# Nanobody variants against a DUF5611 domain-containing protein from Thermoplasmatales

Target sequence: MVRDYPVKRNFKTDLETLLSKCRTYDPEANARDGHIFMSVPGLKRIEIYAEGKKIFVTTETDTGYREPEKTVKIYNALIEDLTGYSAKERKKMLTK

Starting nanobody (both chains are numbered sequentially): QVQLQESGGGLVQAGSSLRLACAATGSSGPITSMGWYRQAPGKQRGMVAIITILGLAKYADSVKGRFTISRDNAKNTVYLQMNSLKPEDTATYYCHAREQYTLYGSVSEPGYWGQGTQVTVSS

Computed backbone of the complex, before any changes:
């Protein structure tokens, strides 16, 4: 499933900046063809690219992983680091 | 420039334990990940365990449950506790560290390798 997330005006969306942030979550995060590929506990594949002031994220769940609340915390931290918006702020944007 | 100093390798019997350590010095910015790769003769260098500055660790499947990676961020030092060693763990173990810093407005993220330490596990 592909999700898109807005990026705060003062956050950079160039590949190098995004990849360096991703590597604090997965030291094996890598880029090819302008897309970042990585994993975290509970998500065996994450693909990220930017277009304009949005990032687009595709995920594949590790169905064998038994701590989904930990996965959600890690994922929300990653998206906040990339975009500058917390999960709470993103939810507020959707309910207007 | 980052320099990596490895220690703790050696020759042991199968079933034994070893603890590797690697200290990073000379960084200009945070060391965002540290870990260990290994290479046996005739094989490609492969990841063993890596830990990020956030404490998130990854392990090769072949070492899960036997090896534990840990990190002291204040000392920029990574440790690998290797338990229940097997002959197939025999390899040169290389410390790897990734630095992140800004130079002339650009983010730079160089990786550095240690000299390698030999681990030999006899049957």
């Amino acid at each position: 499933m592909v999700r898109d997330y807005p990026v705060k005006r003062n956050f950079k969306t160039d590949l190098e900046t995004l990849l360096s942030k991703c590597r604090t979550y997965d030291p094996e995060a890598n880029a090819r063809d302008g897309h970042i590929f990585m994993s975290v506990p509970g998500l065996k594949r994450i693909e990220i690219y930017a277009e304009g002031k949005k990032i687009f994220v595709t995920t594949e769940t590790d169905t064998g992983y038994r701590e989904p609340e930990k996965t959600v915390k890690i994922y929300n931290a990653l998206i906040e680091d990339l975009t500058g918006y917390s999960a709470k702020e993103r939810k507020k944007m959707l309910t207007k | 420039q980052v320099q990596l100093q490895e220690s703790g390798g050696g020759l042991v019997q199968a079933g034994s334990s070893l603890r590797l350590a690697c200290a990073a010095t000379g960084s200009s910015g945070p060391i965002t990940s540290m870990g260990w790769y290994r290479q046996a003769p005739g094989k490609q260098r492969g990841m063993v365990a890596i830990i990020t500055i956030l404490g998130l660790a990854k392990y090769a499947d072949s070492v899960k449950g036997r090896f534990t990676i840990s990190r002291d961020n204040a000392k920029n030092t990574v440790y690998l506790q290797m338990n229940s060693l097997k002959p197939e763990d025999t390899a040169t173990y290389y410390c790897h560290a990734r630095e992140q810093y800004t130079l002339y407005g650009s983010v730079s993220e160089p990786g550095y390798w240690g000299q390698g330490t030999q681990v030999t596990v006899s049957s």

All structures and binding effects here are computed, and none has been measured.

## Thr32Tyr/Leu56Ile

Thr32Tyr/Leu56Ile is likely a setback relative to the starting design. The binder's Thr32, in CDR1, only grazes target Thr24, while its Leu56, in CDR2, lies against target Tyr25 and Ile74. The variant cannot be placed reliably, so neither the added ring nor the shifted branch can be singled out.

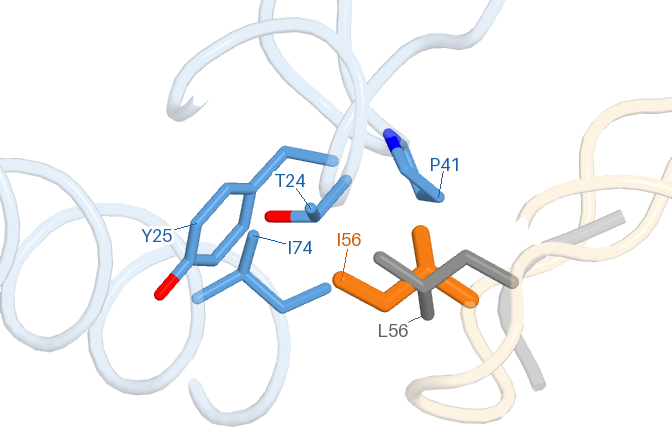
Leu56Ile near target Thr24, Tyr25, Pro41 and Ile74, with the old side chain gray, the new one orange and target residues blue. Here and below, any dashes link polar atoms that lie close in one sampled model; a bond that most other predictions lack is treated as absent in the text.

## Ile50Phe/Leu56Met/Val107Tyr/Glu109Arg

What Ile50Phe/Leu56Met/Val107Tyr/Glu109Arg produces is weaker predicted binding, with no dependable pose. All four original residues touch the target: Ile50 at Pro27, Leu56 at Tyr25 and Ile74, and CDR3's Val107 and Glu109 at Ser20. Glu109 also pairs with target Arg23, which an arginine might repel, but the causes cannot be separated.

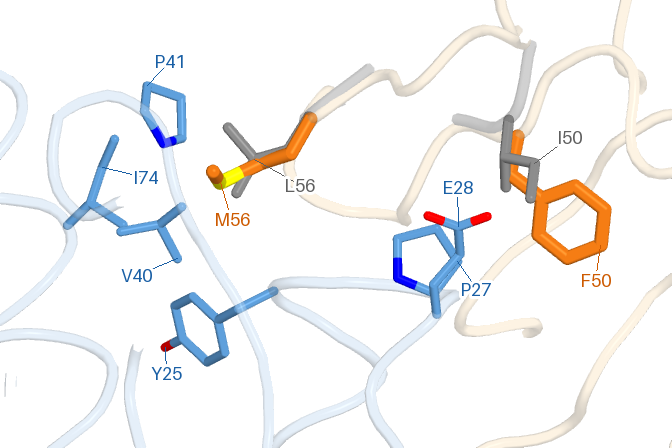
Leu56Met and Ile50Phe near target Tyr25, Pro27, Pro41 and Ile74.

## Ile50Asn

With Ile50Asn, the predicted direction of binding is upward. This CDR2 position keeps its contact with target Pro27, and the new amide hydrogen-bonds to target Glu28, a plausible source of the gain. The binder's Lys58 trades its salt bridge to Glu28 for close contact with both residues and a hydrogen bond to the target's Ser39 backbone. This variant becomes the running best.

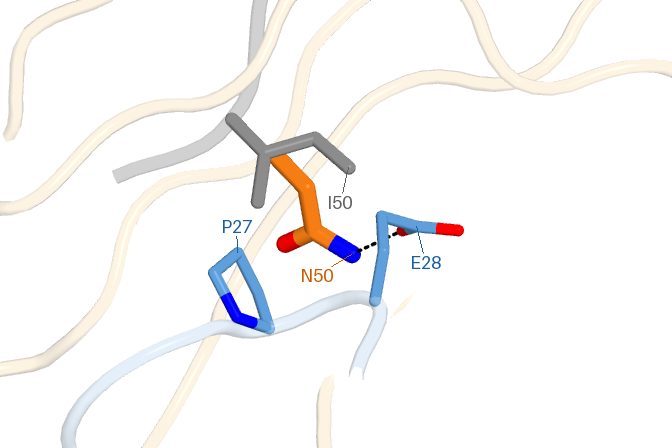
Ile50Asn beside target Pro27 and Glu28.

## Leu54Ile/Tyr104Arg

Once Leu54Ile/Tyr104Arg is introduced, the modelled interaction weakens sharply. Leu54 in CDR2 rests against target Thr24 and Tyr25, whereas Tyr104 in CDR3 has no lasting partner. Isoleucine may fit that patch less well, but the pose is uncertain and the added charge could also matter.

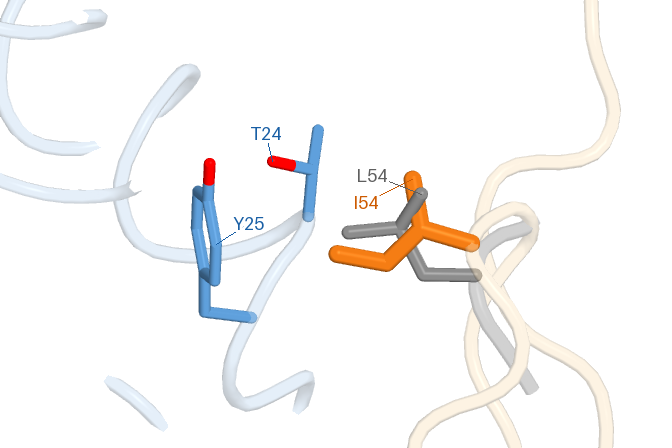
Leu54Ile beside target Thr24 and Tyr25.

## Ile53Gly/Ser108Val

Ile53Gly/Ser108Val is likely a major setback. Ile53 in CDR2 only brushes target Thr24, and Ser108 in CDR3 makes no consistent contact, so lost contacts explain little. No reliable complex emerges, perhaps because glycine loosens CDR2.

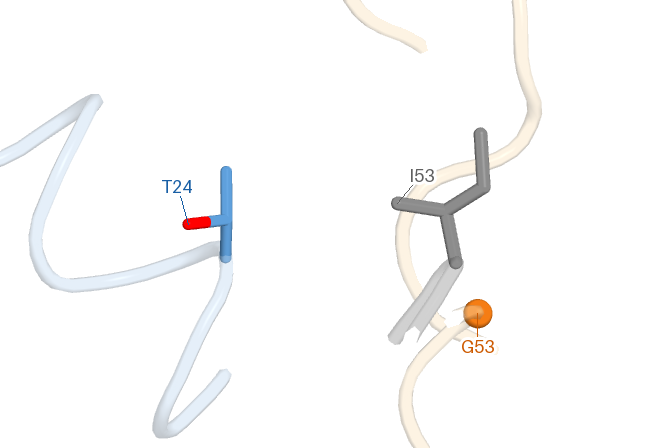
Ile53Gly near target Thr24.

## Arg98Phe/Gly105Glu

What Arg98Phe/Gly105Glu yields is much weaker predicted binding. In CDR3, Arg98 lies against target Arg23 despite their like charges, and Gly105 skims target Lys12. Removing one positive charge and placing an acid near the lysine looks favorable electrostatically, yet the variant finds no convincing placement.

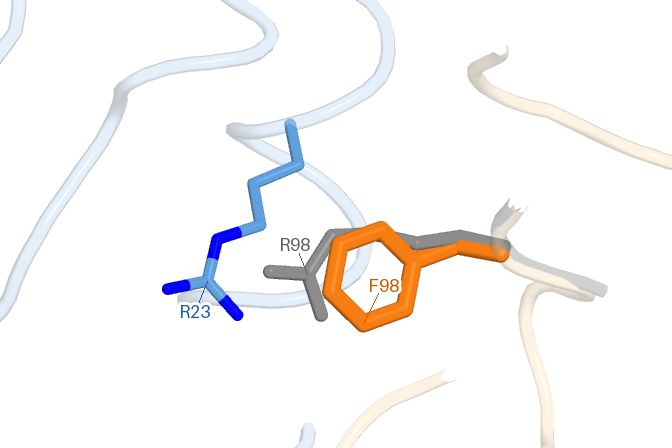
Arg98Phe near target Arg23, with the variant laid onto the earlier design's pose.

## Ser106Tyr/Glu109Asn

For Ser106Tyr/Glu109Asn, the binding forecast points upward. Ser106 has no regular partner, but tyrosine reaches from CDR3 to target Lys12 and Asp14. Asn109 keeps the glutamate's contact with target Ser20 and adds a backbone hydrogen bond to it, while the binder's Gln100 gains a hydrogen bond to target Thr24. The broader CDR3 footprint may explain the gain, and both changes join the running best.

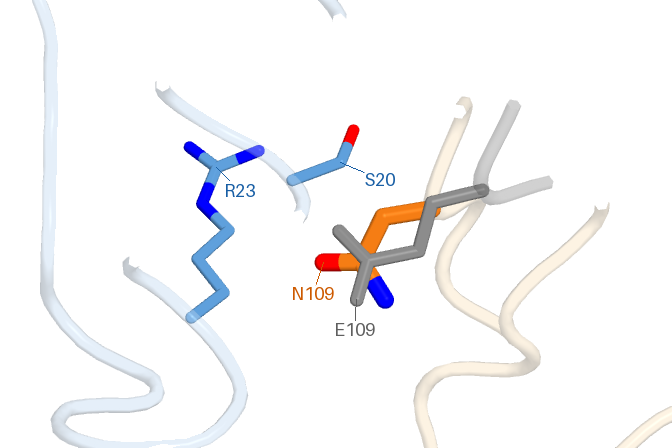
Glu109Asn beside target Ser20 and Arg23.

## Tyr106Glu

Once Tyr106Glu is made, the predicted interaction weakens greatly. Glutamate loses the ring's contacts with target Lys12 and Asp14, and the binder's Gln100 and Val107 lose hydrogen bonds to target Thr24 and Thr17. This lone change suggests that the ring helps seat CDR3, while a carboxylate may be repelled by Asp14.

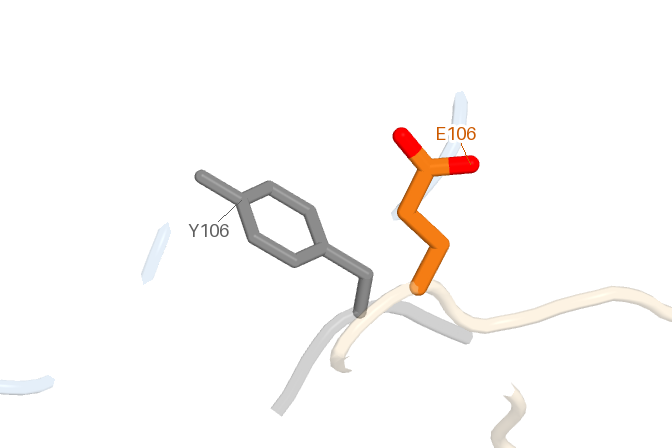
Tyr106Glu, with the old binder laid onto the new pose and no target residue close enough to draw.

## Asn50Val/Val107Tyr

Asn50Val/Val107Tyr is likely a large step back. Valine at 50 still touches target Pro27. Val107 lies against target Thr17, Ser20 and Lys21, with backbone hydrogen bonds to the first two, but tyrosine meets target Leu15 and Ala31 instead. The binder's Tyr106 also loses its partners, suggesting that the bulky ring displaces CDR3, although neither change is isolated.

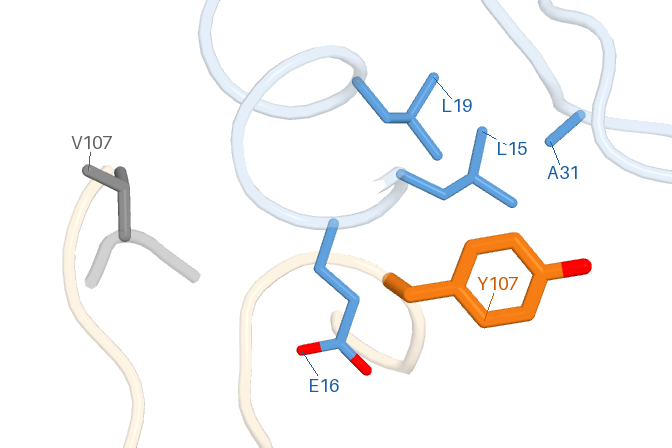
Val107Tyr near target Leu15, Glu16, Leu19 and Ala31, with the old binder laid onto the new pose.

## Thr52Met

What Thr52Met produces is far weaker computed binding. Thr52 in CDR2 nestles against target Thr24, Tyr25 and Pro27. Methionine keeps only Pro27 and reaches target Pro41, while the binder's Leu54 and Leu56 both lose Tyr25. The longer side chain probably pushes CDR2 off that patch.

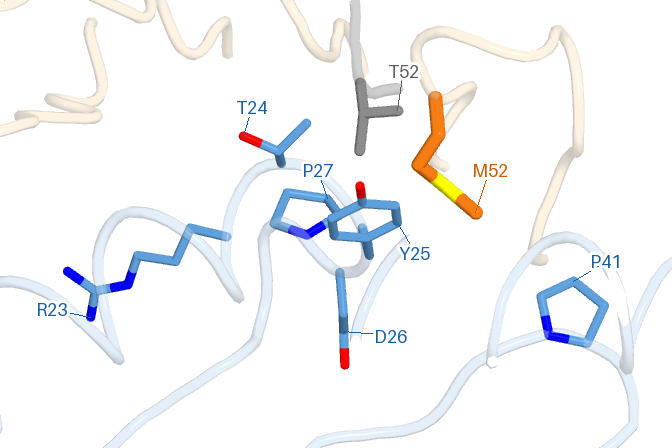
Thr52Met among target Thr24, Tyr25, Pro27 and Pro41.

## Lys58Ser/Arg98Leu

With Lys58Ser/Arg98Leu, predicted binding heads steeply downward. Lys58 in CDR2 forms a salt bridge with target Asp26 and hydrogen bonds with target Ser39, which a short, neutral serine is unlikely to reproduce. Leucine again removes the binder's arginine beside target Arg23. The pose is unreliable, and either change could be responsible.

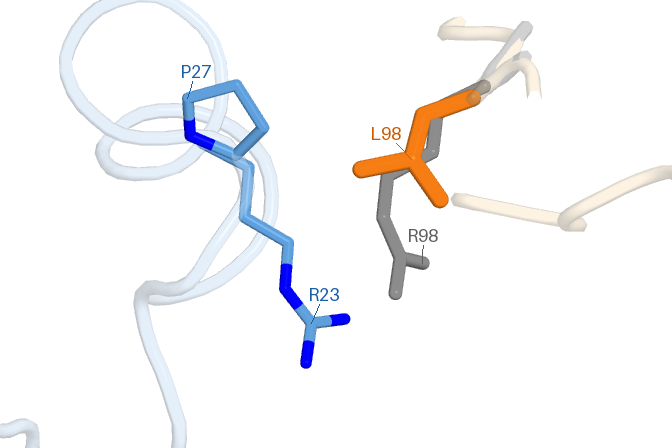
Arg98Leu near target Arg23 and Pro27, with the variant laid onto the earlier design's pose.

## Asn50Ile/Tyr104Gly

Once Asn50Ile/Tyr104Gly is introduced, the modelled interaction strengthens. The restored isoleucine touches target Pro27 as asparagine does, and position 104 grazes target Lys12 before and after. Elsewhere, the binder's Leu56 gains target Pro41 and its Asn109 adds hydrogen bonds to target Ser20, though its Tyr37 loses one to target Glu28. Glycine may let CDR3 settle, but the local contacts do not explain the gain. Both changes carry forward, so Asn50's earlier advantage may depend on context.

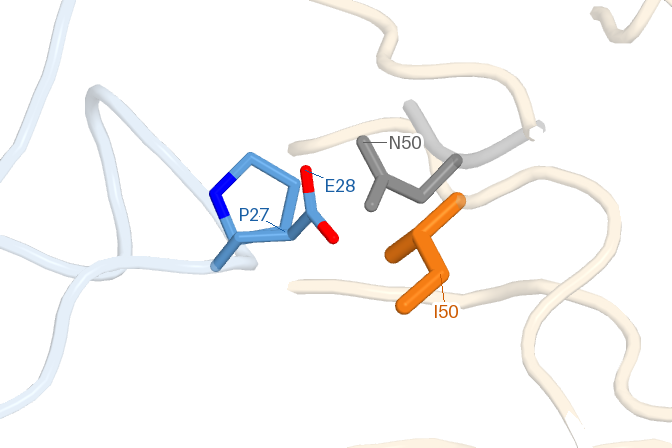
Asn50Ile beside target Pro27 and Glu28.

## Val107His

Val107His is likely a substantial setback. Histidine keeps the backbone hydrogen bond to target Thr17 and touches target Lys21, but loses valine's hydrogen bond and close fit with target Ser20. A compact side chain probably lets the binder's backbone sit closer to this helix.

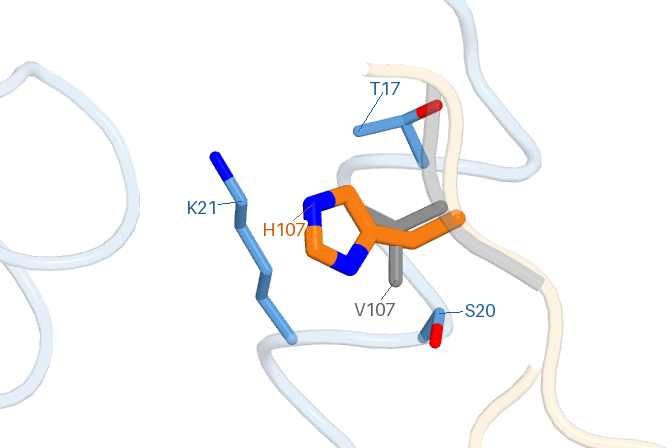
Val107His beside target Thr17, Ser20 and Lys21.

## Thr32His/Arg98Asp

What Thr32His/Arg98Asp gives is much weaker expected binding, without a trustworthy pose. Histidine enlarges a binder residue that just reaches target Thr24, and aspartate reverses the charge facing target Arg23. Arg98's contact may outweigh its repulsion, but every replacement so far has come with another change.

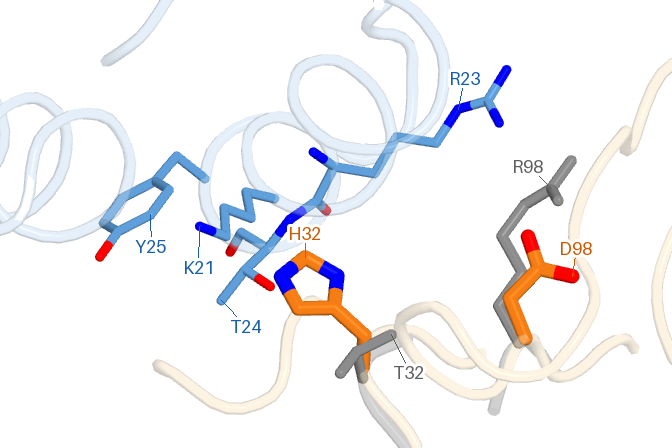
Thr32His and Arg98Asp near target Arg23 and Thr24, with the variant laid onto the earlier design's pose.

## Thr32Asn/Val107Ile

For Thr32Asn/Val107Ile, the predicted trend in binding is sharply downward. Asn32 turns a glancing contact with target Thr24 into a hydrogen bond, but Ile107 loses valine's hold on target Thr17 and Ser20. The binder's Tyr106 and Ser108 lose their partners too. Even one extra carbon may be too much at 107, though Asn32 could contribute.

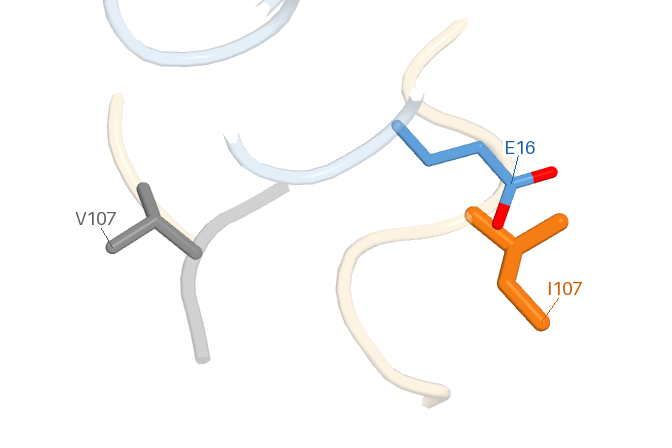
Val107Ile near target Glu16, with the old binder laid onto the new pose.

## Ser28Thr/Tyr101Leu/Ser108Arg/Pro110Ala

Once Ser28Thr/Tyr101Leu/Ser108Arg/Pro110Ala is introduced, the computed interaction strengthens. Binder positions 28, 101 and 110 have no steady partner before or after. Arg108 keeps serine's contact with target Glu16 and adds a salt bridge to target Asp14 and a hydrogen bond to target Thr17. The binder's Arg98 gains a hydrogen bond to the target's Pro27 backbone, while its Asn109 loses some hydrogen bonding to target Ser20 and Arg23. Arginine suits this acidic patch, but its contribution is not isolated. All four changes enter the running best.

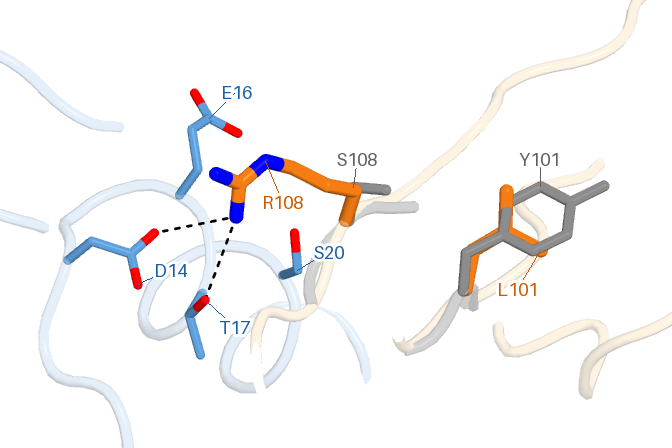
Ser108Arg and Tyr101Leu, with target Asp14, Glu16, Thr17 and Ser20.

## Lys58Gly/Gly105Ser

Lys58Gly/Gly105Ser is likely a severe setback. Glycine removes the binder side chain that links to target Asp26 and Ser39, and serine adds bulk where Gly105 skims target Lys12 and Thr17. No reliable pose results. Both positions appear in earlier losing pairs, so either could be the cause.

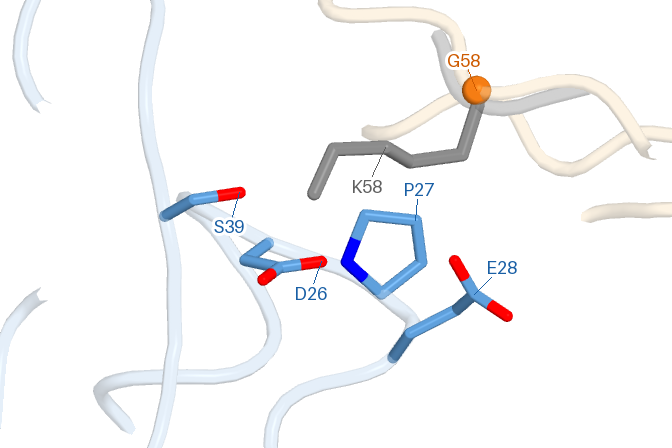
Lys58Gly near target Asp26 and Ser39, with the variant laid onto the earlier design's pose.

## Ser33Trp/Tyr106Thr

What Ser33Trp/Tyr106Thr produces is far weaker predicted binding, again with uncertain placement. Tryptophan may crowd the spot where CDR1's Ser33 brushes target Pro27, and threonine lacks the ring that reaches target Lys12 and Asp14.

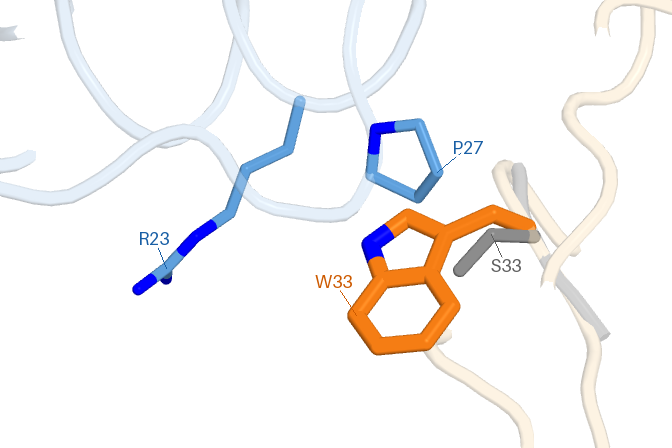
Ser33Trp near target Arg23 and Pro27, with the variant laid onto the earlier design's pose.

## The final design

The best design overall carries Ser28Thr/Tyr101Leu/Tyr104Gly/Ser106Tyr/Ser108Arg/Glu109Asn/Pro110Ala, with position 50 back to isoleucine. It is predicted to bind far better than the start, and its interface is modelled with confidence.

Final sequence: QVQLQESGGGLVQAGSSLRLACAATGSTGPITSMGWYRQAPGKQRGMVAIITILGLAKYADSVKGRFTISRDNAKNTVYLQMNSLKPEDTATYYCHAREQLTLGGYVRNAGYWGQGTQVTVSS

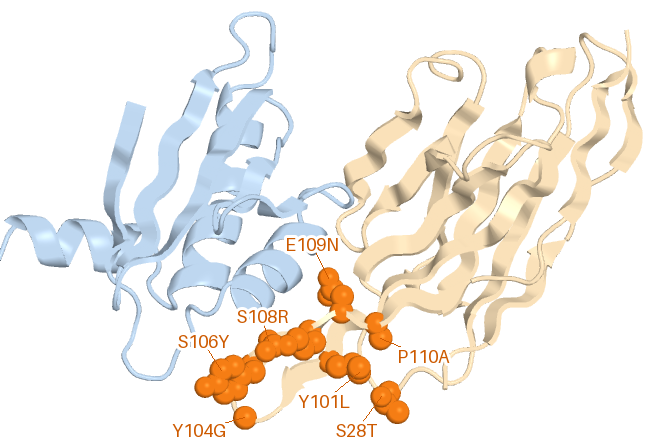
The final complex, with the target pale blue, the binder pale orange and side chains that differ from the start as orange spheres.

## What this target wants from a binder

The predictions favor keeping CDR2 against the target's Thr24 to Pro27 stretch. That means a small Thr52, which hydrogen-bonds to the Thr24 backbone, leucines at 54 and 56 against Tyr25, and a long, positive Lys58 for Asp26 and Ser39. Binder position 50 accepts isoleucine or asparagine beside target Pro27.

In CDR3, they favor an aromatic Tyr106 against target Lys12 and Asp14, and a compact Val107 whose backbone bonds to target Thr17 and Ser20. With less direct support, they favor a positive Arg108 by target Asp14 and Glu16, a neutral Asn109 at target Ser20, and keeping Arg98 despite the target's nearby Arg23.

The clearest changes to avoid are methionine at binder position 52, glutamate at 106 and histidine at 107, each predicted to be very costly on its own. Other enlargements at 107 and replacements of the binder's Lys58, Arg98, Gly105 or Thr32 also look risky, though that evidence comes only from combined changes.